# Mutating a nanobody against a Spirochaetota peptidase domain

A glutamate, its backbone and acidic side chain both within reach, stands out from the hydrophobic residues of this site. The target is a peptidase S24/S26A/S26B/S26C domain-containing protein from Spirochaetota, and the binder is a nanobody. All structures and outcomes here are computed, not measured.

Target: MEKETGFPSPAQGYEAKGIDLNELLIKNPAAMYFMEMASREMLMKGVFPESLLLVDRSRPPRPGALVVIRHCGEFLCREMRLRDRSVVFTNGEDEIVPEPDTEVFGTVSAVIRRL

Starting binder: QVQLQESGGGLVAAGGSLRLSCAASGNISNIKAMGWYRQAPGKERELVASIASGGITLYADSVKGRFTISRDNAKNTVYLAMASLKPEDTAVYYCAATTPDDRRPRAGPYILDRYWGQGTQVTVSS

Here is the predicted structure of the unmutated complex.
Amino acid sequence: MEKETGFPSPAQGYEAKGIDLNELLIKNPAAMYFMEMASREMLMKGVFPESLLLVDRSRPPRPGALVVIRHCGEFLCREMRLRDRSVVFTNGEDEIVPEPDTEVFGTVSAVIRRL
Amino acid sequence: QVQLQESGGGLVAAGGSLRLSCAASGNISNIKAMGWYRQAPGKERELVASIASGGITLYADSVKGRFTISRDNAKNTVYLAMASLKPEDTAVYYCAATTPDDRRPRAGPYILDRYWGQGTQVTVSS
Repeated sequence: MEKETGFPSPAQGYEAKGIDLNELLIKNPAAMYFMEMASREMLMKGVFPESLLLVDRSRPPRPGALVVIRHCGEFLCREMRLRDRSVVFTNGEDEIVPEPDTEVFGTVSAVIRRL
Repeated sequence: QVQLQESGGGLVAAGGSLRLSCAASGNISNIKAMGWYRQAPGKERELVASIASGGITLYADSVKGRFTISRDNAKNTVYLAMASLKPEDTAVYYCAATTPDDRRPRAGPYILDRYWGQGTQVTVSS
């Protein structure tokens, strides 16, 4: 099934033009999810292991937002950026270029960390 | 595995107050957060307020300054004190609890399990 994806497919968004941020998010009823950060990959952006993430699936992300994506079968937390009219996802060290199976799961609207 | 029981809903005039309660039972030792969501007819369920196990609270913008979430750890109960109620607050309010489903290390974030109560109706008359 076509997934919950706003990402352009090779046939679908490729010829259209730039990125429509509404297409990056699955239009599902306003589901707020708690997720827990399990890794150190977002330390450069201040998201520490065991941080509790409030993930909003009801609104498209904006450039600069923290997002949770599903990429190659894994959830990842990243910052969304625009590069030359393309979306990339970064942790401050590396950039991920979306692939056809890359989906935005939701926008991180809050990060809760126990000090 | 977690059971949640809400109480305290009802009919109240605009400007009034209500206090919701939610008692948690069952396998509650690993609850990371408890909170309240609401769903008005024809609308999506939205987060109202949440309290994490460490005591940090989070509120939807629409209720900040009017609603207060608190927790009684001895009773495993969370409360939502609602003041200055408006007709727009009319909804079914659901208690929710979030727990880890598995503690295995992962490459990134993972979805916590979420348990719901049956909901309690809050109706604010104009």

Numbering is sequential along each chain. Initially, binder K32 in CDR1 and Y110 in CDR3 contact that glutamate, E36, while CDR2 rests against target F34 and I112.

## Trial 1: R106S

Would swapping the starting design for the R106S variant improve our hit?

Result: No, a large predicted setback. Binder R106 in CDR3 only grazes target A38, yet the variant cannot be placed reliably. That contact does not explain the loss. The start remains the incumbent, the best design so far.

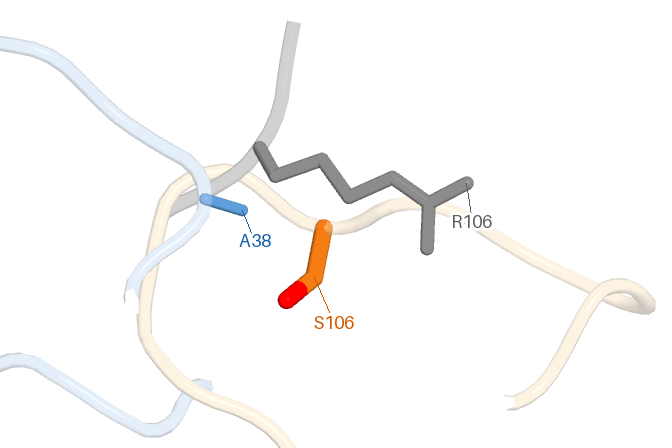
R106S near target A38, with the old side chain gray, the new one orange and target residues blue. Here and below, any dashes link polar atoms that lie close in one sampled model; the text counts only contacts that most of the models share.

## Trial 2: Y110R/I111V

What's the likely effect of Y110R/I111V?

Result: Likely a loss in binding. Binder Y110 hydrogen-bonds to target E36, and binder I111 lies against target M35 and F75. Valine may cover that patch less well, but no dependable pose emerges. Neither mutation is kept.

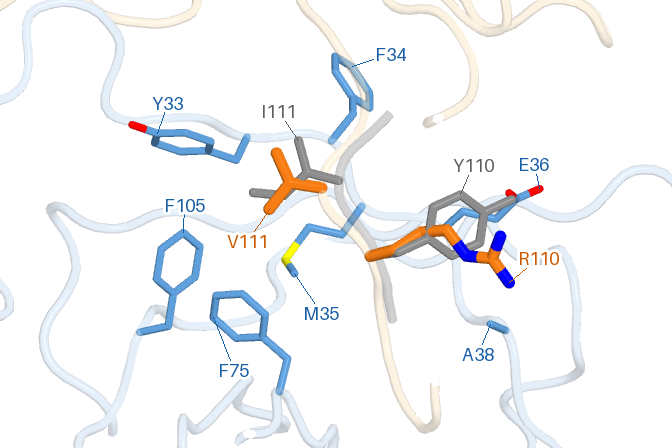
Y110R/I111V near target M35, E36 and F75.

## Trial 3: T98F/P109V/Y110R

Does T98F/P109V/Y110R hurt or help binding?

Result: It is predicted to help greatly and becomes the incumbent. The pose shifts, and binder F98 reaches target Y33 as well as F34. Binder V109 keeps proline's hydrophobic pocket and adds a backbone hydrogen bond with target F75, plausibly through the NH that proline lacks. Binder R110 forms a salt bridge with target E36, while binder G108 gains backbone bonds with target A38 and S39. No single mutation can take the credit.

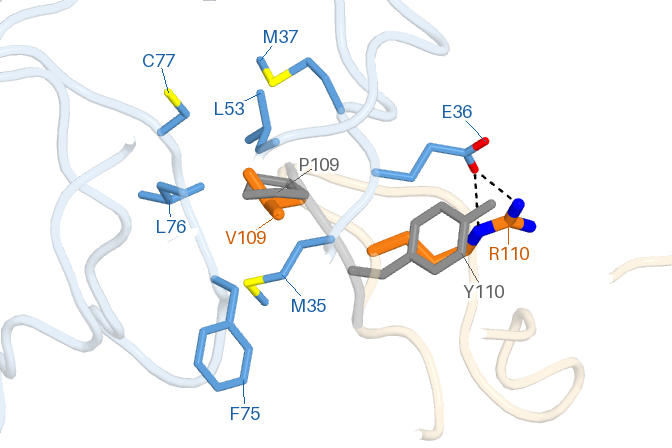
P109V/Y110R near target M35, E36, L53 and F75.

## Trial 4: P100R

What is the impact of P100R on binding strength?

Result: Predicted binding strength increases, and P100R is carried forward. This CDR3 proline has no stable target contact, whereas arginine forms a salt bridge with target E36. The added charge pairing probably outweighs some packing lost elsewhere.

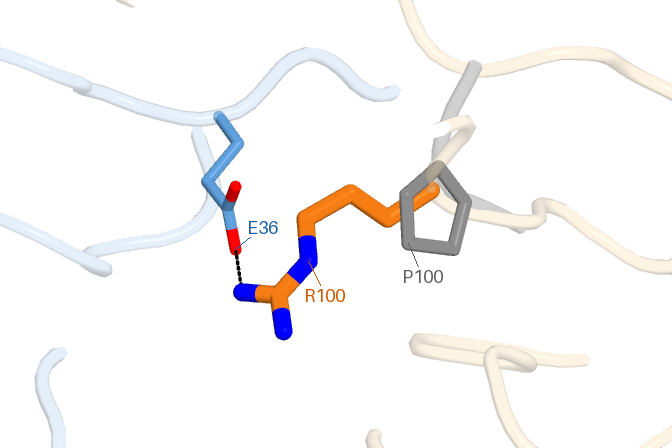
P100R beside target E36.

## Trial 5: I111L/L112P

Would swapping the incumbent for I111L/L112P improve our hit?

Result: No, a large predicted setback, with no reliable placement. Binder I111 contacts target F75, and binder L112 covers target F34 and M35 while bonding through its backbone to target Y33. Proline may disrupt that arrangement, though its effect is not isolated.

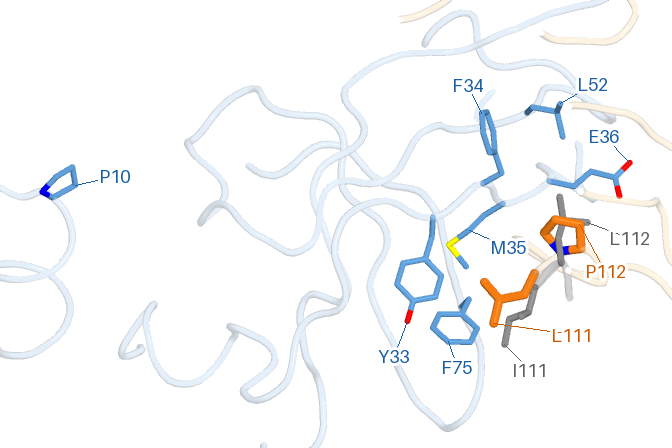
I111L/L112P near target Y33, F34, M35 and F75.

## Trial 6: A107D

What's the likely effect of A107D?

Result: Likely no real change, so the incumbent stays. Binder A107 in CDR3 only skims the surface. Aspartate adds packing and a hydrogen bond to the backbone of target F75, but repulsion from target E74 may cancel the benefit.

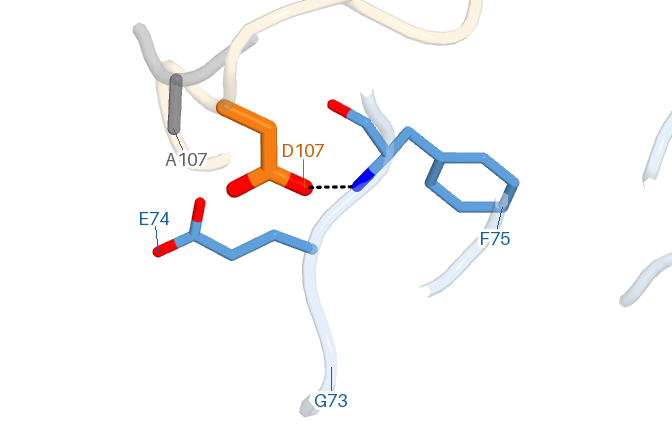
A107D beside target G73, E74 and F75.

## Trial 7: A52Y/A107F/R110Y

Does A52Y/A107F/R110Y hurt or help binding?

Result: It is predicted to hurt greatly. Binder Y52 in CDR2 adds packing against target F34 and L52, while binder F107 makes little contact. R110Y trades the salt bridge to target E36 for a hydrogen bond, and binder I111 and L112 lose hydrophobic contacts. Either loss could contribute.

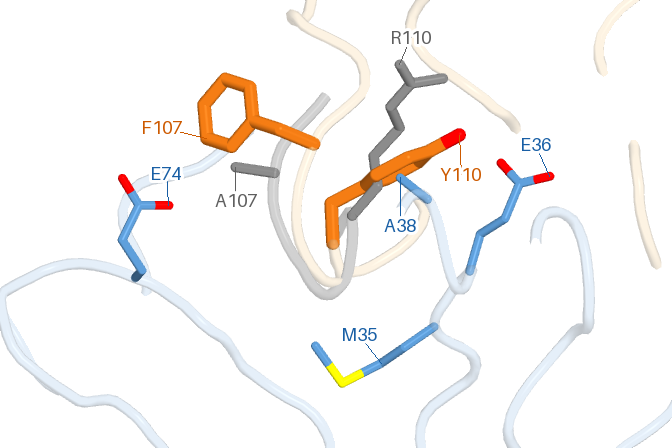
A107F/R110Y near target E36, A38 and E74.

## Trial 8: K32R/V109M

How does K32R/V109M affect binding strength?

Result: Predicted binding strength decreases sharply. Binder R32 keeps the salt bridge to target E36, and binder M109 retains valine's contacts while adding target E36 and M37. Methionine might crowd the pocket, but the contacts alone do not explain the drop.

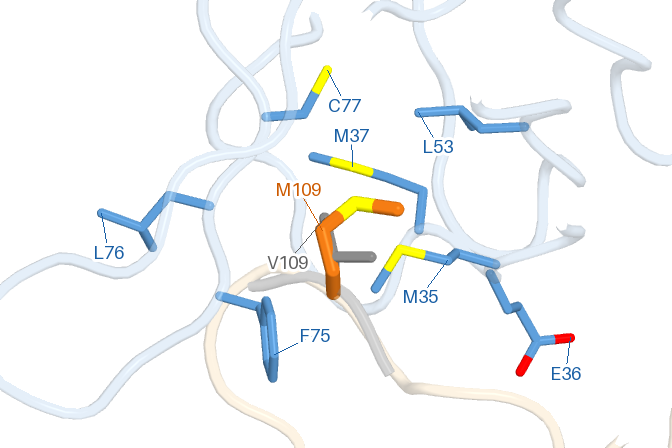
V109M among target M35, M37, L53 and F75.

## Trial 9: D113W/R114F

Would replacing the incumbent with D113W/R114F improve our hit?

Result: No, a large predicted setback. Late in CDR3, the new aromatics lean on target Y33 and F7, but binder R114's hydrogen bond to the backbone of target M32 disappears. The pose shifts, shedding framework and CDR2 contacts, which suggests the original pair helps position the binder.

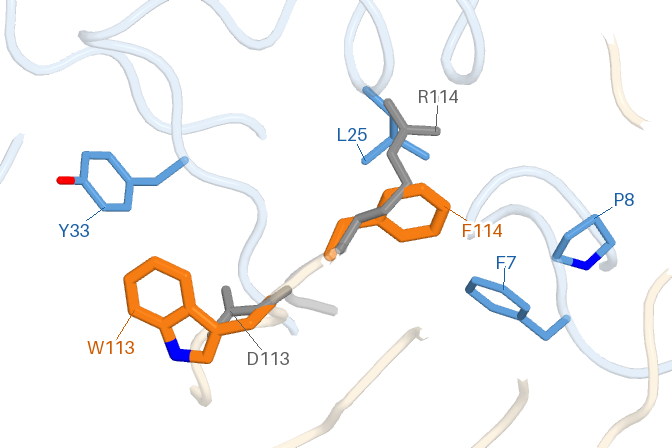
D113W/R114F near target F7 and Y33, with the old binder overlaid on the new pose.

## Trial 10: G108L/R110K/Y115R

What's the likely effect of G108L/R110K/Y115R?

Result: Likely a loss in binding. Binder L108 adds packing against target S39 and L76, while binder position 115 has no stable contact either way. Binder K110 lacks arginine's salt bridge to target E36, and binder V109 loses its backbone bond with target F75. These losses plausibly outweigh the new packing.

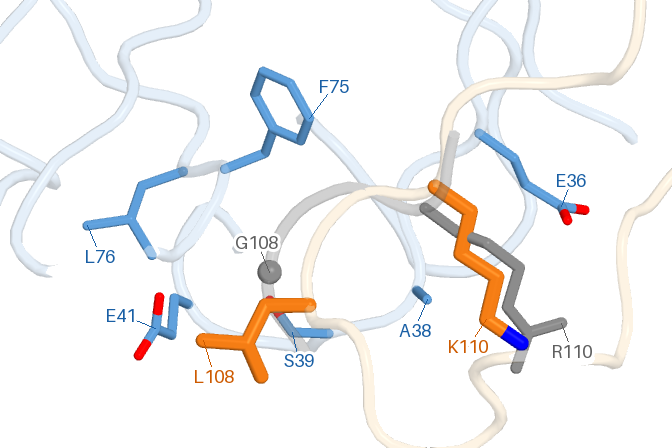
G108L/R110K near target E36, S39 and L76.

## Trial 11: R106K/G108L/L112V

Does R106K/G108L/L112V hurt or help binding?

Result: It is predicted to hurt greatly. Binder R106 brushes target A38, binder G108 pairs with the target backbone, and binder L112 covers target F34 and M35. The variant has no trustworthy pose, leaving the cause unresolved.

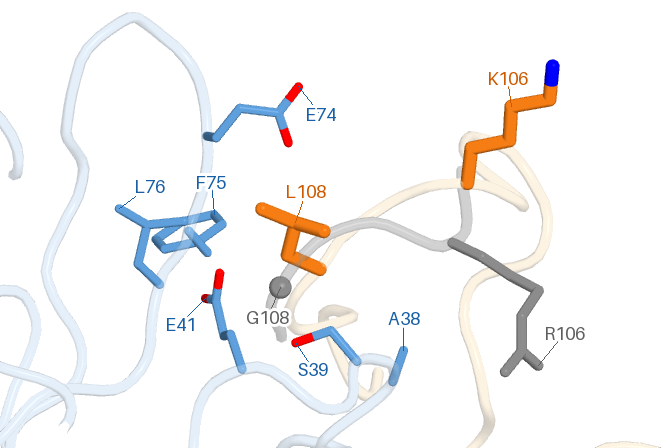
R106K/G108L near target A38, S39 and L76.

## Trial 12: K32R/G108E

What is the impact of K32R/G108E on binding strength?

Result: Predicted binding strength increases, and both mutations are kept. Binder E108 preserves glycine's backbone bonds, adds packing and forms a salt bridge with target R78, despite the nearby target acids E41 and E74. Binder R32 loses lysine's salt bridge to target E36. The new contacts may outweigh that loss, but neither mutation is tested alone.

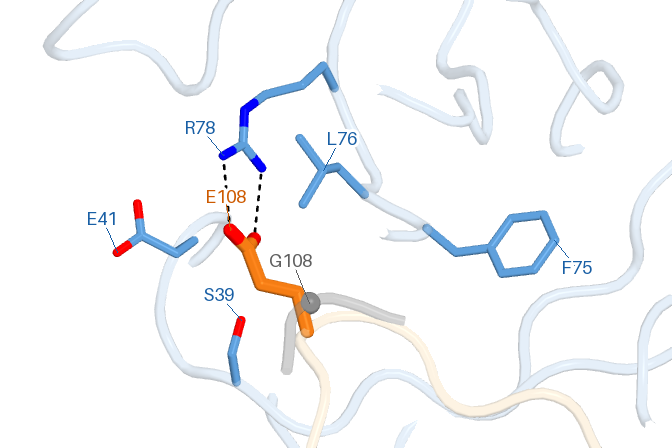
G108E near target S39, E41, L76 and R78.

## Trial 13: A33G/F98L/V109T

Would swapping the incumbent for A33G/F98L/V109T improve our hit?

Result: No, a large predicted setback, with no dependable pose. A33G and F98L shrink binder side chains resting on target F34, and V109T brings a hydroxyl to a hydrophobic pocket. Any of these could weaken packing.

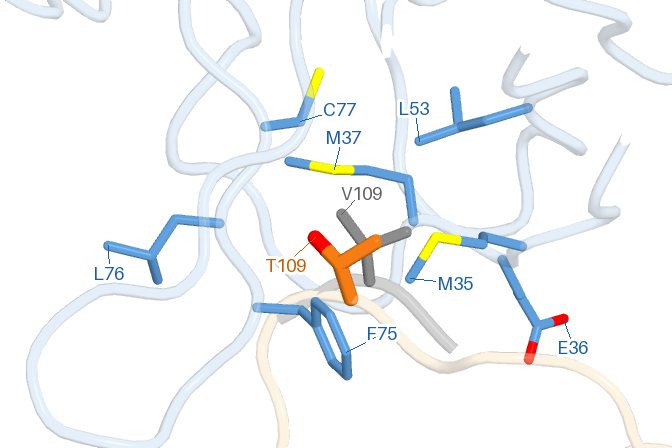
V109T among target M35, L53, F75 and C77.

## Trial 14: R104M/V109L/D113Q

What's the likely effect of R104M/V109L/D113Q?

Result: Likely a loss in binding. In CDR3, R104M removes a like charge near target K3 and adds packing against target Y14 and I19. However, D113Q gives up a salt bridge to target K3, and binder L109 occupies the pocket without valine's backbone bond to target F75. The lost bonds may matter more.

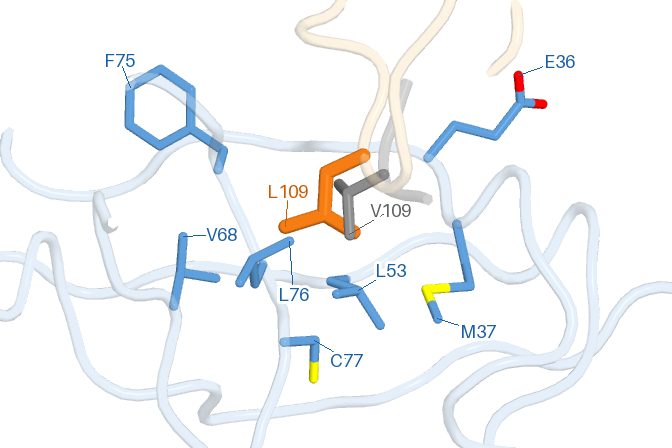
V109L among target M37, L53, V68 and F75.

## Trial 15: R32F/R100I/I111Q

Does R32F/R100I/I111Q hurt or help binding?

Result: It is predicted to hurt greatly. Binder F32 meets target R114, but R100I removes a salt bridge to target E36, and I111Q sets a polar side chain against target M35 and F75. The pose shifts and contacts with target M32 and F34 are lost, so several causes are plausible.

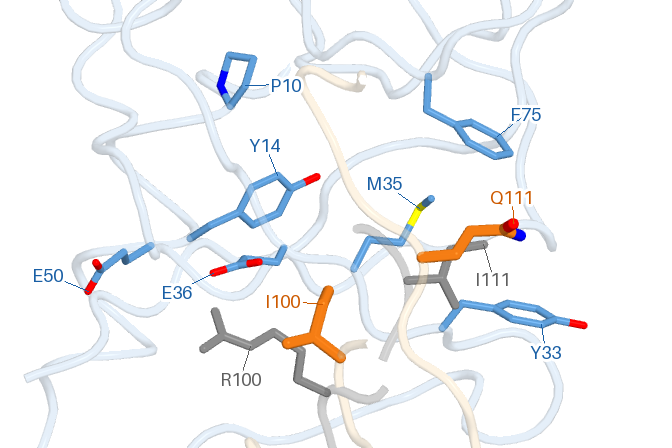
R100I/I111Q near target Y33, M35, E36 and F75.

## The final design

The best design comes from trial 12 and carries K32R/T98F/P100R/G108E/P109V/Y110R. It is predicted to bind far better than the start, with a confidently modelled interface.

Final binder: QVQLQESGGGLVAAGGSLRLSCAASGNISNIRAMGWYRQAPGKERELVASIASGGITLYADSVKGRFTISRDNAKNTVYLAMASLKPEDTAVYYCAAFTRDDRRPRAEVRILDRYWGQGTQVTVSS

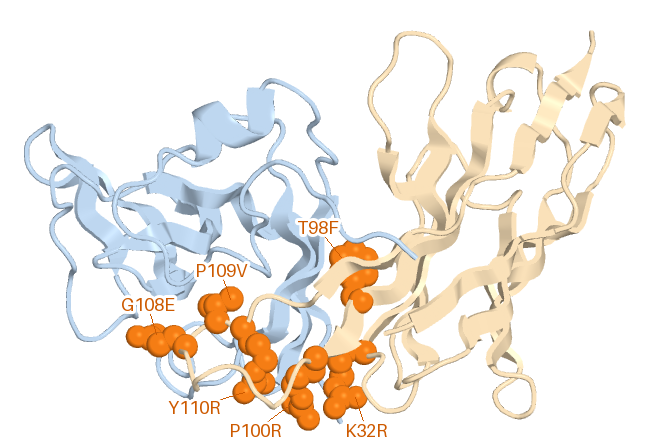
The final complex, with the target pale blue, the binder pale orange and mutated side chains as orange spheres.

## What this target wants

The predictions favor a CDR3 whose positions 108–110 pair with the backbone of target E36, A38, S39 and F75. They also favor matched charges: binder arginines at 100 and 110 for target E36, and binder acids at 108 and 113 for target R78 and K3, respectively.

Hydrophobic packing completes the modelled interface. Binder V109 fills the pocket lined by target M35, L53 and F75, while binder A33, F98, I111 and L112 cover the target strand from Y33 to M35. Binder L47 and R114 hold target M32, and CDR2 covers target I112.

The predictions disfavor serine at binder 106. With less certainty, because the mutations come in groups, they also disfavor larger or polar residues at binder 109, replacements for its I111 or L112, and extra packing gained at the cost of salt bridges or backbone hydrogen bonds.